# Mutating a nanobody against an XRE family regulator

The nanobody covers a mostly helical surface of a DNA-binding XRE family transcriptional regulator from Micrococcales. Two stretches, far apart in sequence, form this surface, and both mix arginines with acidic and small residues. None of the binders here has been made or assayed, so every structure and binding effect is a prediction.

Target sequence: MTPQDDAPTTRKPALWRELVGEQLRGRRESRDESLRSVAKRAGVSPQYLSEVERGIKEPSSEILAAIGASLDASLLDLTAGVARRLHGDAVAARRGEYRLAA

Starting nanobody: QVQLVESGGGLAQAGGSLRLSCAASGRIDSNYVMAWFRQPPGKEREFVAAGSWSLGITYYADSVKGRFTISRDNAKNTVYLQMNSLKPEDTAVYYCAANRRYSFKKTEAYDYWGQGTQVTVSS

In silico complex, binder last:
Amino acid sequence: MTPQDDAPTTRKPALWRELVGEQLRGRRESRDESLRSVAKRAGVSPQYLSEVERGIKEPSSEILAAIGASLDASLLDLTAGVARRLHGDAVAARRGEYRLAA
Amino acid sequence: QVQLVESGGGLAQAGGSLRLSCAASGRIDSNYVMAWFRQPPGKEREFVAAGSWSLGITYYADSVKGRFTISRDNAKNTVYLQMNSLKPEDTAVYYCAANRRYSFKKTEAYDYWGQGTQVTVSS
């Protein structure tokens, strides 16, 4: 067994705020838009948006909807994206590429 | 070691079609942005198409929009580029690329690159 290639990586399960933050950051970056521009449209500070994107803050439902709307992302879009991320993690774990910690 | 392997290139007539495949190693999972770039003869490498499975977003260069379609088969860890209505200016070496930074169009953001597959479109 080569330790680098065959050993499964153990991962801590991601929190909801981390997964949704990743979706928001990914959508902002895919549009090549700045934190300042999106934050202005969403009615939050750029610092708050940065913290939400990094999963440090968990936004209220109203704030999440406002940020999503500024990125043309519905709740359905965001939740489907989180589901796709979790599905991808589960597929990779099943192939032995890593293990989720209990 | 090789992480991305392109196939499906070849010779086509103008107006024809080709389908490129890019098989990714398990390290490059469905959470990566996958893209196609091309390098026409004597020109710099240019963006063609990219997609994020986790975001559900695809992106195309204006020159290929409506003619090319990027897709992904997560079970096979493979991304495809369906190229329809081919033109002689589509002649290039096509490269598959992957990154995890949600950058779609910037070459320097991509950490993994395939070796390329030649596509030649004759008039």
């Amino acid at each position: 067994m080569t330790p680098q290639d065959d050993a499964p990586t153990t991962r801590k399960p991601a929190l909801w705020r981390e997964l949704v933050g990743e979706q928001l950051r990914g959508r902002r970056e895919s549009r090549d838009e700045s934190l300042r521009s999106v934050a202005k449209r969403a009615g939050v500070s750029p610092q708050y948006l940065s913290e939400v994107e990094r999963g440090i803050k968990e936004p209220s439902s109203e704030i999440l909807a406002a940020i999503g709307a500024s990125l043309d992302a519905s709740l359905l879009d965001l939740t489907a994206g989180v589901a796709r991320r979790l599905h991808g993690d589960a597929v990779a774990a099943r192939r032995g590429e890593y293990r989720l910690a209990a | 070691q090789v992480q991305l392997v392109e196939s499906g290139g070849g010779l086509a007539q103008a107006g024809g079609s080709l389908r490129l495949s890019c098989a990714a190693s398990g390290r490059i999972d469905s959470n990566y942005v996958m893209a196609w770039f091309r390098q026409p003869p004597g020109k710099e490498r240019e963006f063609v198409a990219a997609g994020s499975w986790s975001l559900g977003i695809t992106y195309y260069a204006d020159s290929v929009k409506g003619r090319f379609t990027i897709s992904r088969d997560n079970a096979k860890n493979t991304v495809y580029l369906q190229m329809n209505s081919l033109k002689p200016e589509d002649t290039a070496v096509y490269y598959c690329a992957a990154n995890r930074r949600y950058s779609f169009k910037k070459t320097e953001a991509y950490d993994y690159w395939g070796q390329g597959t030649q596509v030649t479109v004759s008039s």

Residues are numbered sequentially along each chain, not by an antibody scheme. Each variant is built on and compared with the template, the best design so far. Mutations are always in the binder.

Variant 1. Gly26→Val changes a CDR1 residue that grazes target Glu97. Predicted affinity is lower, and the template stays. Val26 finds no lasting contact, and the binder shifts, bringing its Arg27 against target Glu97. The contacts give no clear reason for the loss.

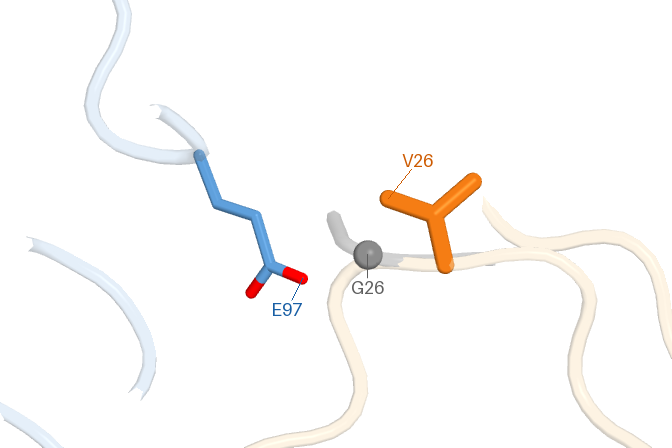
Gly26→Val near target Glu97, with the old side chain in gray, the new one in orange and target residues in blue. Only one of the repeated predictions is pictured each time, with dashes for its possible hydrogen bonds; only those that persist from model to model count as bonds in the text.

Variant 2. Ser30→Arg + Tyr102→Asp + Phe104→Trp spans CDR1 and CDR3. Binder Ser30 brushes target Gly88, Tyr102 hydrogen-bonds to target Glu22 and lies against it and Gly26, and Phe104 rests on target Ser30. The set is predicted to be very harmful and is dropped. No reliable pose emerges. Replacing an aromatic ring with a negative charge beside Glu22 is a plausible cause, but the three effects cannot be separated.

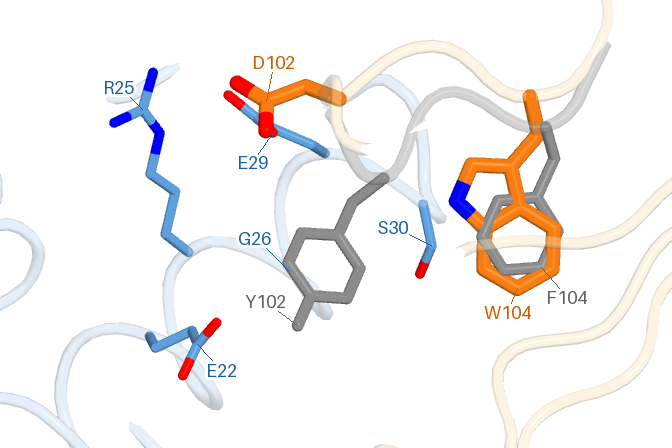
Tyr102→Asp and Phe104→Trp laid onto the template's pose, with target Glu22, Arg25, Gly26, Glu29 and Ser30.

Variant 3. Gly26→Phe puts a ring at the CDR1 position that skims target Glu97. This is expected to hurt badly, so glycine remains. The complex cannot be modelled with confidence. So marginal a contact hardly explains this, though the loop may have trouble accommodating a large hydrophobic group.

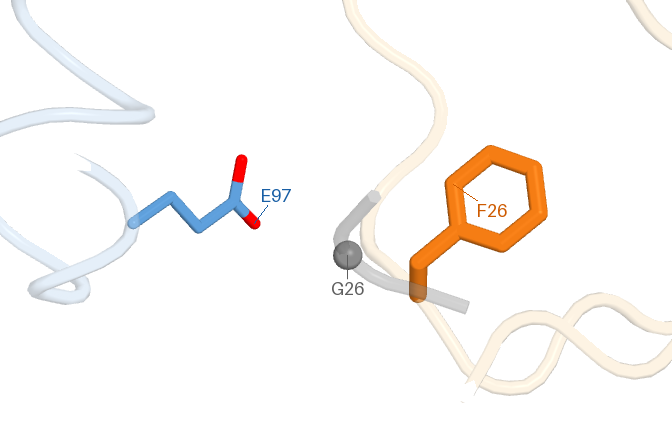
Gly26→Phe beside target Glu97.

Variant 4. Asp29→Asn + Gly56→Tyr + Arg100→Met alters all three CDRs. Binder Asp29 and Arg100 sit near like charges, target Asp89 and Arg85 respectively, while Gly56 just reaches target Arg84. Predicted affinity is far lower, and the variant is set aside. Although two apparent repulsions are removed, there is no dependable pose, and no single mutation can be blamed.

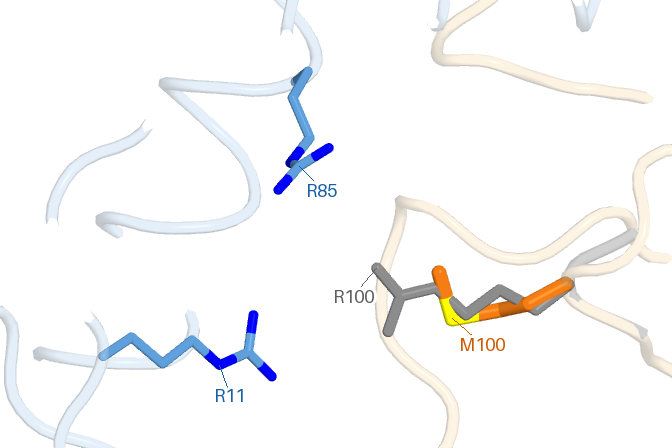
Arg100→Met laid onto the template's pose, with target Arg11 and Arg85.

Variant 5. Ser54→Val replaces a CDR2 residue that lies against target Arg85 and makes a backbone hydrogen bond to target Gln23. The mutation is predicted to be helpful, and this becomes the template. Val54 keeps the Arg85 contact, while its backbone now bonds to target Arg84. A small branched side chain probably fits well against the nonpolar stem of arginine.

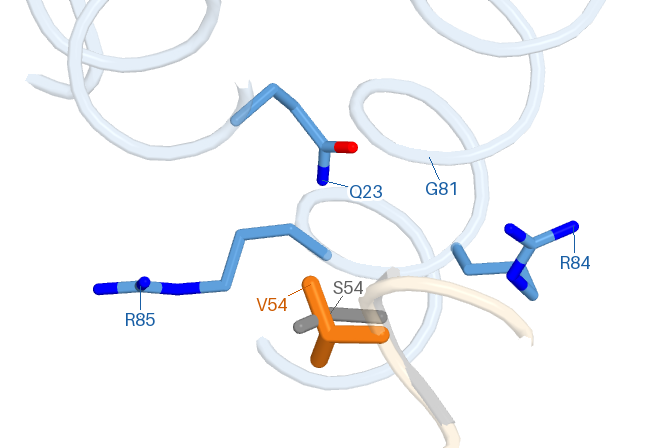
Ser54→Val among target Gln23, Gly81, Arg84 and Arg85.

Variant 6. Arg100→Gln removes the CDR3 positive charge that sits close to target Arg85. It is expected to hurt, and arginine is retained. Gln100 has no persistent partner on the target. The arginine may contribute something that outweighs the repulsion, since this surface also carries acidic groups.

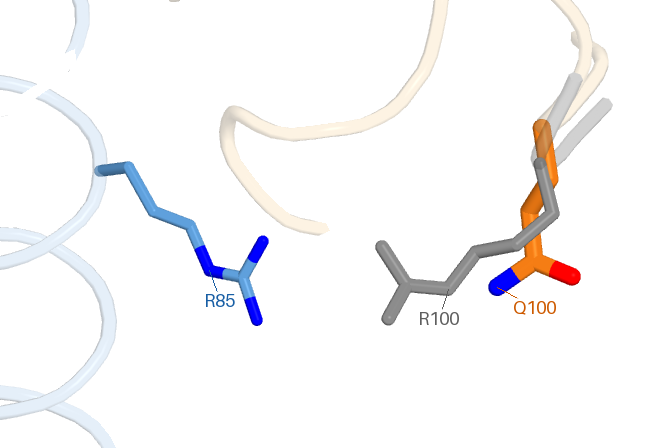
Arg100→Gln near target Arg85.

Variant 7. Asn31→Tyr enlarges a CDR1 residue that, in this template, only lightly contacts target Arg85 and Asp89. Predicted affinity falls sharply, leaving the template unchanged. Tyr31 lies against Arg85 and hydrogen-bonds to Asp89, and binder Tyr59 gains a bond to target Ser30. However, binder Val54 loses its hold on Arg85, suggesting that the ring makes its contacts at the expense of CDR2.

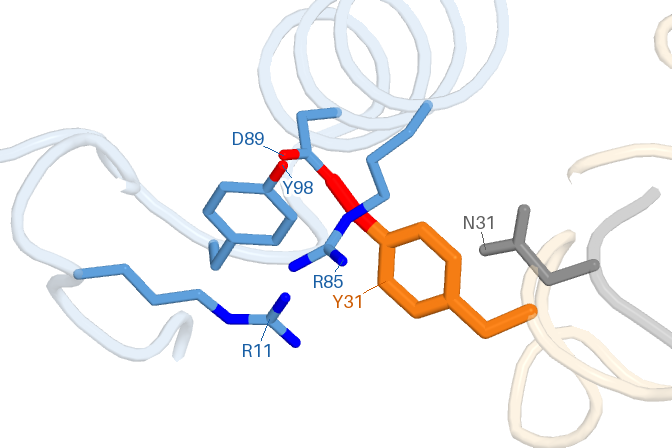
Asn31→Tyr with target Arg11, Arg85, Asp89 and Tyr98.

Variant 8. Leu55→Gln changes a CDR2 residue that nestles against target Gln23 and Gly26, with backbone hydrogen bonds to target Arg27 and Arg84. The change is predicted to be severely harmful and is discarded. No convincing pose is found. Target Gly26, lacking a side chain, likely leaves a hollow on the helix that suits leucine better than a polar amide.

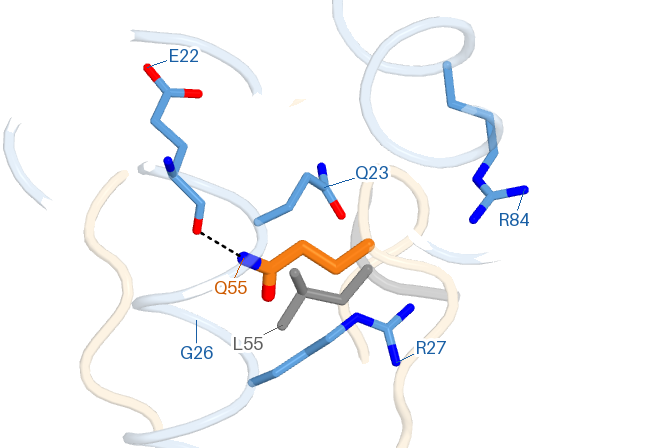
Leu55→Gln with target Glu22, Gln23, Gly26, Arg27 and Arg84.

Variant 9. Arg27→Ser + Val54→Thr + Gly56→Gln modifies CDR1 and CDR2. Binder Arg27 has no stable contact, Val54 touches target Arg85 and bonds through its backbone to Arg84, and Gly56 grazes Arg84. Together they are expected to help, and all three enter the template. Ser27 remains unengaged, Thr54 keeps the backbone bond and lies against both arginines, and Gln56 leans on Arg84. Binder Asp29 also meets target Ala92, Asn31 bonds to the backbone of target Arg85, and Leu55 contacts the side of target Arg27. Fuller coverage of Arg84 may explain the gain, but no mutation is isolated.

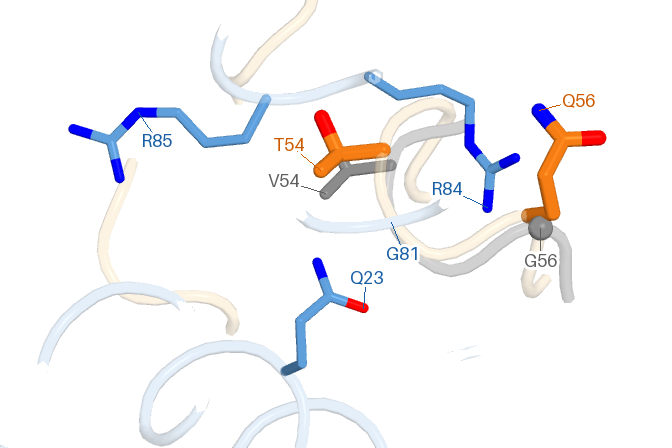
Val54→Thr and Gly56→Gln with target Gln23, Gly81, Arg84 and Arg85.

Variant 10. Tyr59→Asn shortens a CDR2 residue in glancing contact with target Ser30 and Asp32. Predicted affinity is higher, and the mutation is carried forward. Asn59 hydrogen-bonds to the backbone of target Ser30. Backbone carbonyls are often exposed where a helix ends, and a short amide seems better placed to use one than the ring is.

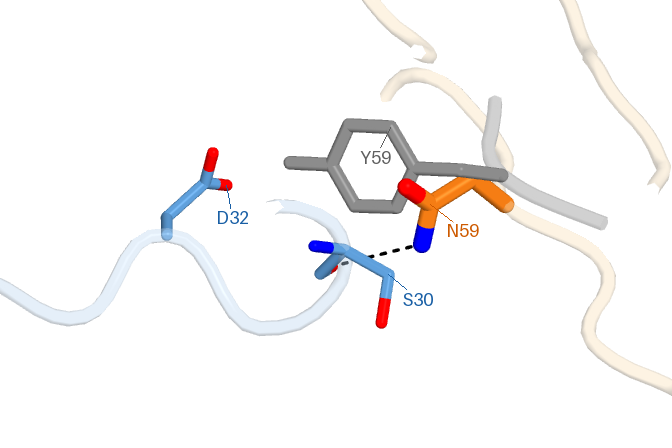
Tyr59→Asn beside target Ser30 and Asp32.

Variant 11. Trp53→Gly removes a CDR2 side chain from a residue that lies against target Arg84 and bonds to it through the backbone. This is expected to hurt greatly, so tryptophan stays. The binder's placement becomes uncertain. Glycine presumably gives up a broad surface against the arginine and loosens the loop that presents the backbone bond.

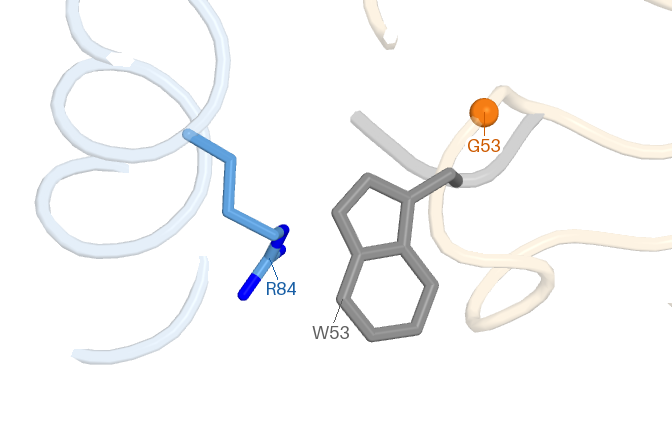
Trp53→Gly laid onto the template's pose, with target Arg84.

Variant 12. Asn31→Val replaces a residue that now rests on target Arg85 and hydrogen-bonds to both its backbone and target Asp89. Predicted affinity is much lower, and the template holds. Val31 makes no steady contact and the pose moves. Binder Tyr32 takes up Arg85, but Asp29 approaches the like charge of target Glu97, Trp53 comes off target Arg84, and Arg100 loses a salt bridge to target Asp89. With valine unable to form side-chain hydrogen bonds and tyrosine apparently too large, this position seems to need a compact polar group.

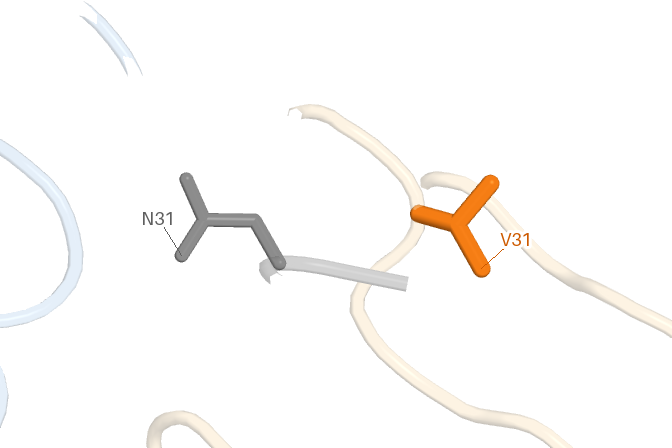
Asn31→Val, with the old binder laid onto the new pose and no target residue close enough to be drawn.

Variant 13. Ile57→Arg adds charge at a CDR2 position that sits against target Arg27 and Ser30. The mutation is predicted to be harmful and is not kept. Arg57 touches and hydrogen-bonds to target Ser30, and binder Phe104 gains contact with target Glu29. But Arg57 leaves target Arg27 and comes near target Arg31, so lost packing and repulsion probably outweigh the new bond.

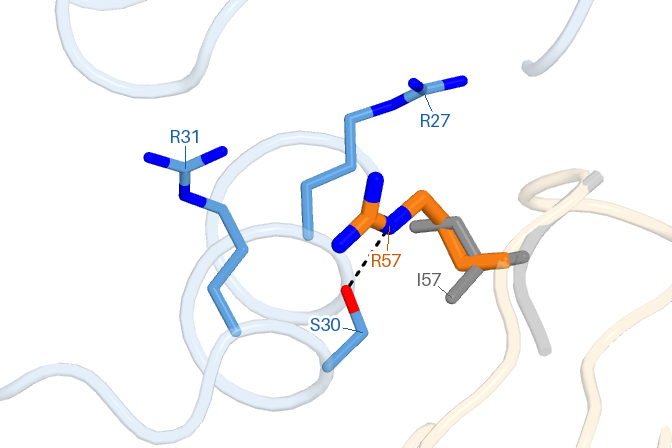
Ile57→Arg with target Arg27, Ser30 and Arg31.

Variant 14. Leu55→Ser shrinks the residue that covers target Gln23, Gly26 and Arg27 and bonds to that arginine through its backbone. A large drop in affinity is predicted, and leucine is retained. As with glutamine, no trustworthy pose results. Two polar replacements of different lengths point to a need for hydrophobic bulk.

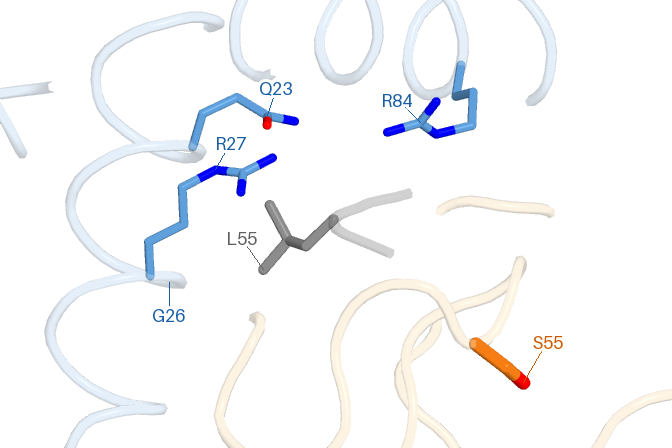
Leu55→Ser laid onto the template's pose, with target Gln23, Gly26, Arg27 and Arg84.

Variant 15. Ile57→Tyr places a ring where isoleucine meets target Arg27 and Ser30. It is expected to hurt considerably and is not adopted. Tyr57 spreads over target Gln23, Gly26, Arg27 and Ser30, with a hydrogen bond to Gln23. The pose shifts, and binder Gln56, Asn59 and Tyr102 gain bonds to target Gln23, Glu29 and Arg25 respectively. Binder Asn31, however, loses its contacts with target Arg85 and Asp89. The ring appears to favor one helix at the cost of the other.

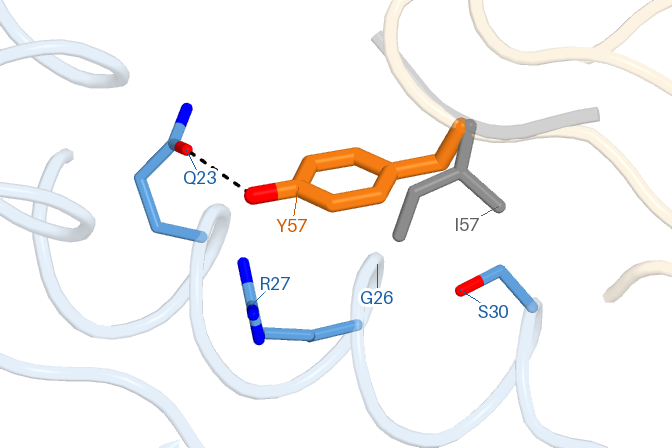
Ile57→Tyr, with the old binder laid onto the new pose, and target Gln23, Gly26, Arg27 and Ser30.

Variant 16. Gly26→Thr changes the CDR1 glycine, which now lightly brushes target Arg95. The mutation is predicted to be harmless but brings no clear gain, so the template stands. Thr26 settles against Arg95. Its hydroxyl may suit this exposed edge better than valine or phenylalanine, although those were tried on an earlier template.

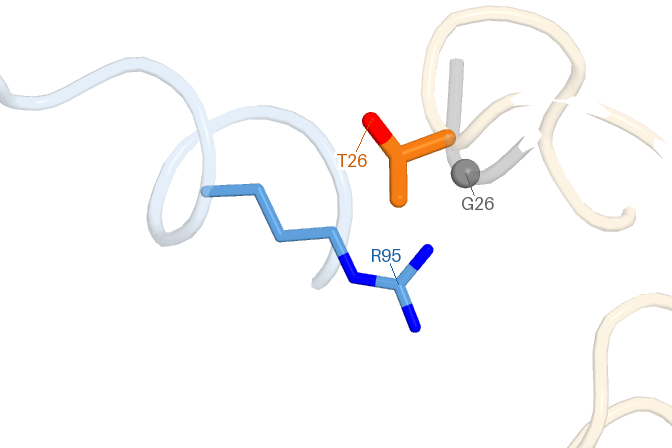
Gly26→Thr beside target Arg95.

The best design is variant 10, which differs from the start by Arg27→Ser + Ser54→Thr + Gly56→Gln + Tyr59→Asn. Its predicted affinity is far higher than the starting nanobody's, and its interface is modelled with confidence.

Final nanobody: QVQLVESGGGLAQAGGSLRLSCAASGSIDSNYVMAWFRQPPGKEREFVAAGSWTLQITNYADSVKGRFTISRDNAKNTVYLQMNSLKPEDTAVYYCAANRRYSFKKTEAYDYWGQGTQVTVSS

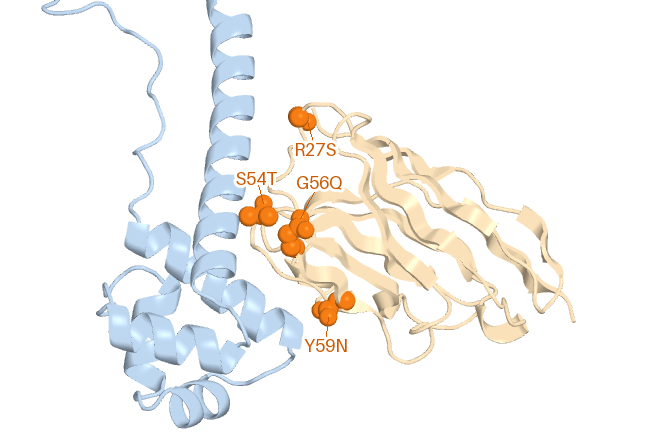
The whole final complex, with the target in pale blue, the binder in pale orange and the side chains that differ from the start as orange spheres.

The predictions favor a binder that holds both helical stretches at once, mainly through CDR2. On one side, they favor hydrophobic Leu55 over target Gln23, Gly26 and Arg27, compact nonpolar Ile57 against target Arg27 and Ser30, and a short amide at 59 for the backbone of that serine. On the other, target Arg84 and Arg85 are best covered by aromatic Trp53 and a small branched residue at 54, accompanied by Gln56, while Asn31 bonds to target Arg85 and Asp89.

In CDR3, the predictions favor keeping Arg100, which pairs with target Asp89 despite the nearby Arg85. Binder Tyr102 on target Glu22, Phe104 on target Ser30, a backbone bond from Arg101 to target Arg25 and a salt bridge from Lys105 to target Asp32 complete the modelled interface, though none is varied alone.

The predictions argue against polar residues at binder position 55, loss of the ring at 53, positive charge at 57, tyrosine at 31 or 57, and hydrophobic replacements at 26 or 31. Extra contacts at one position are not expected to help when they displace those holding the rest of the interface.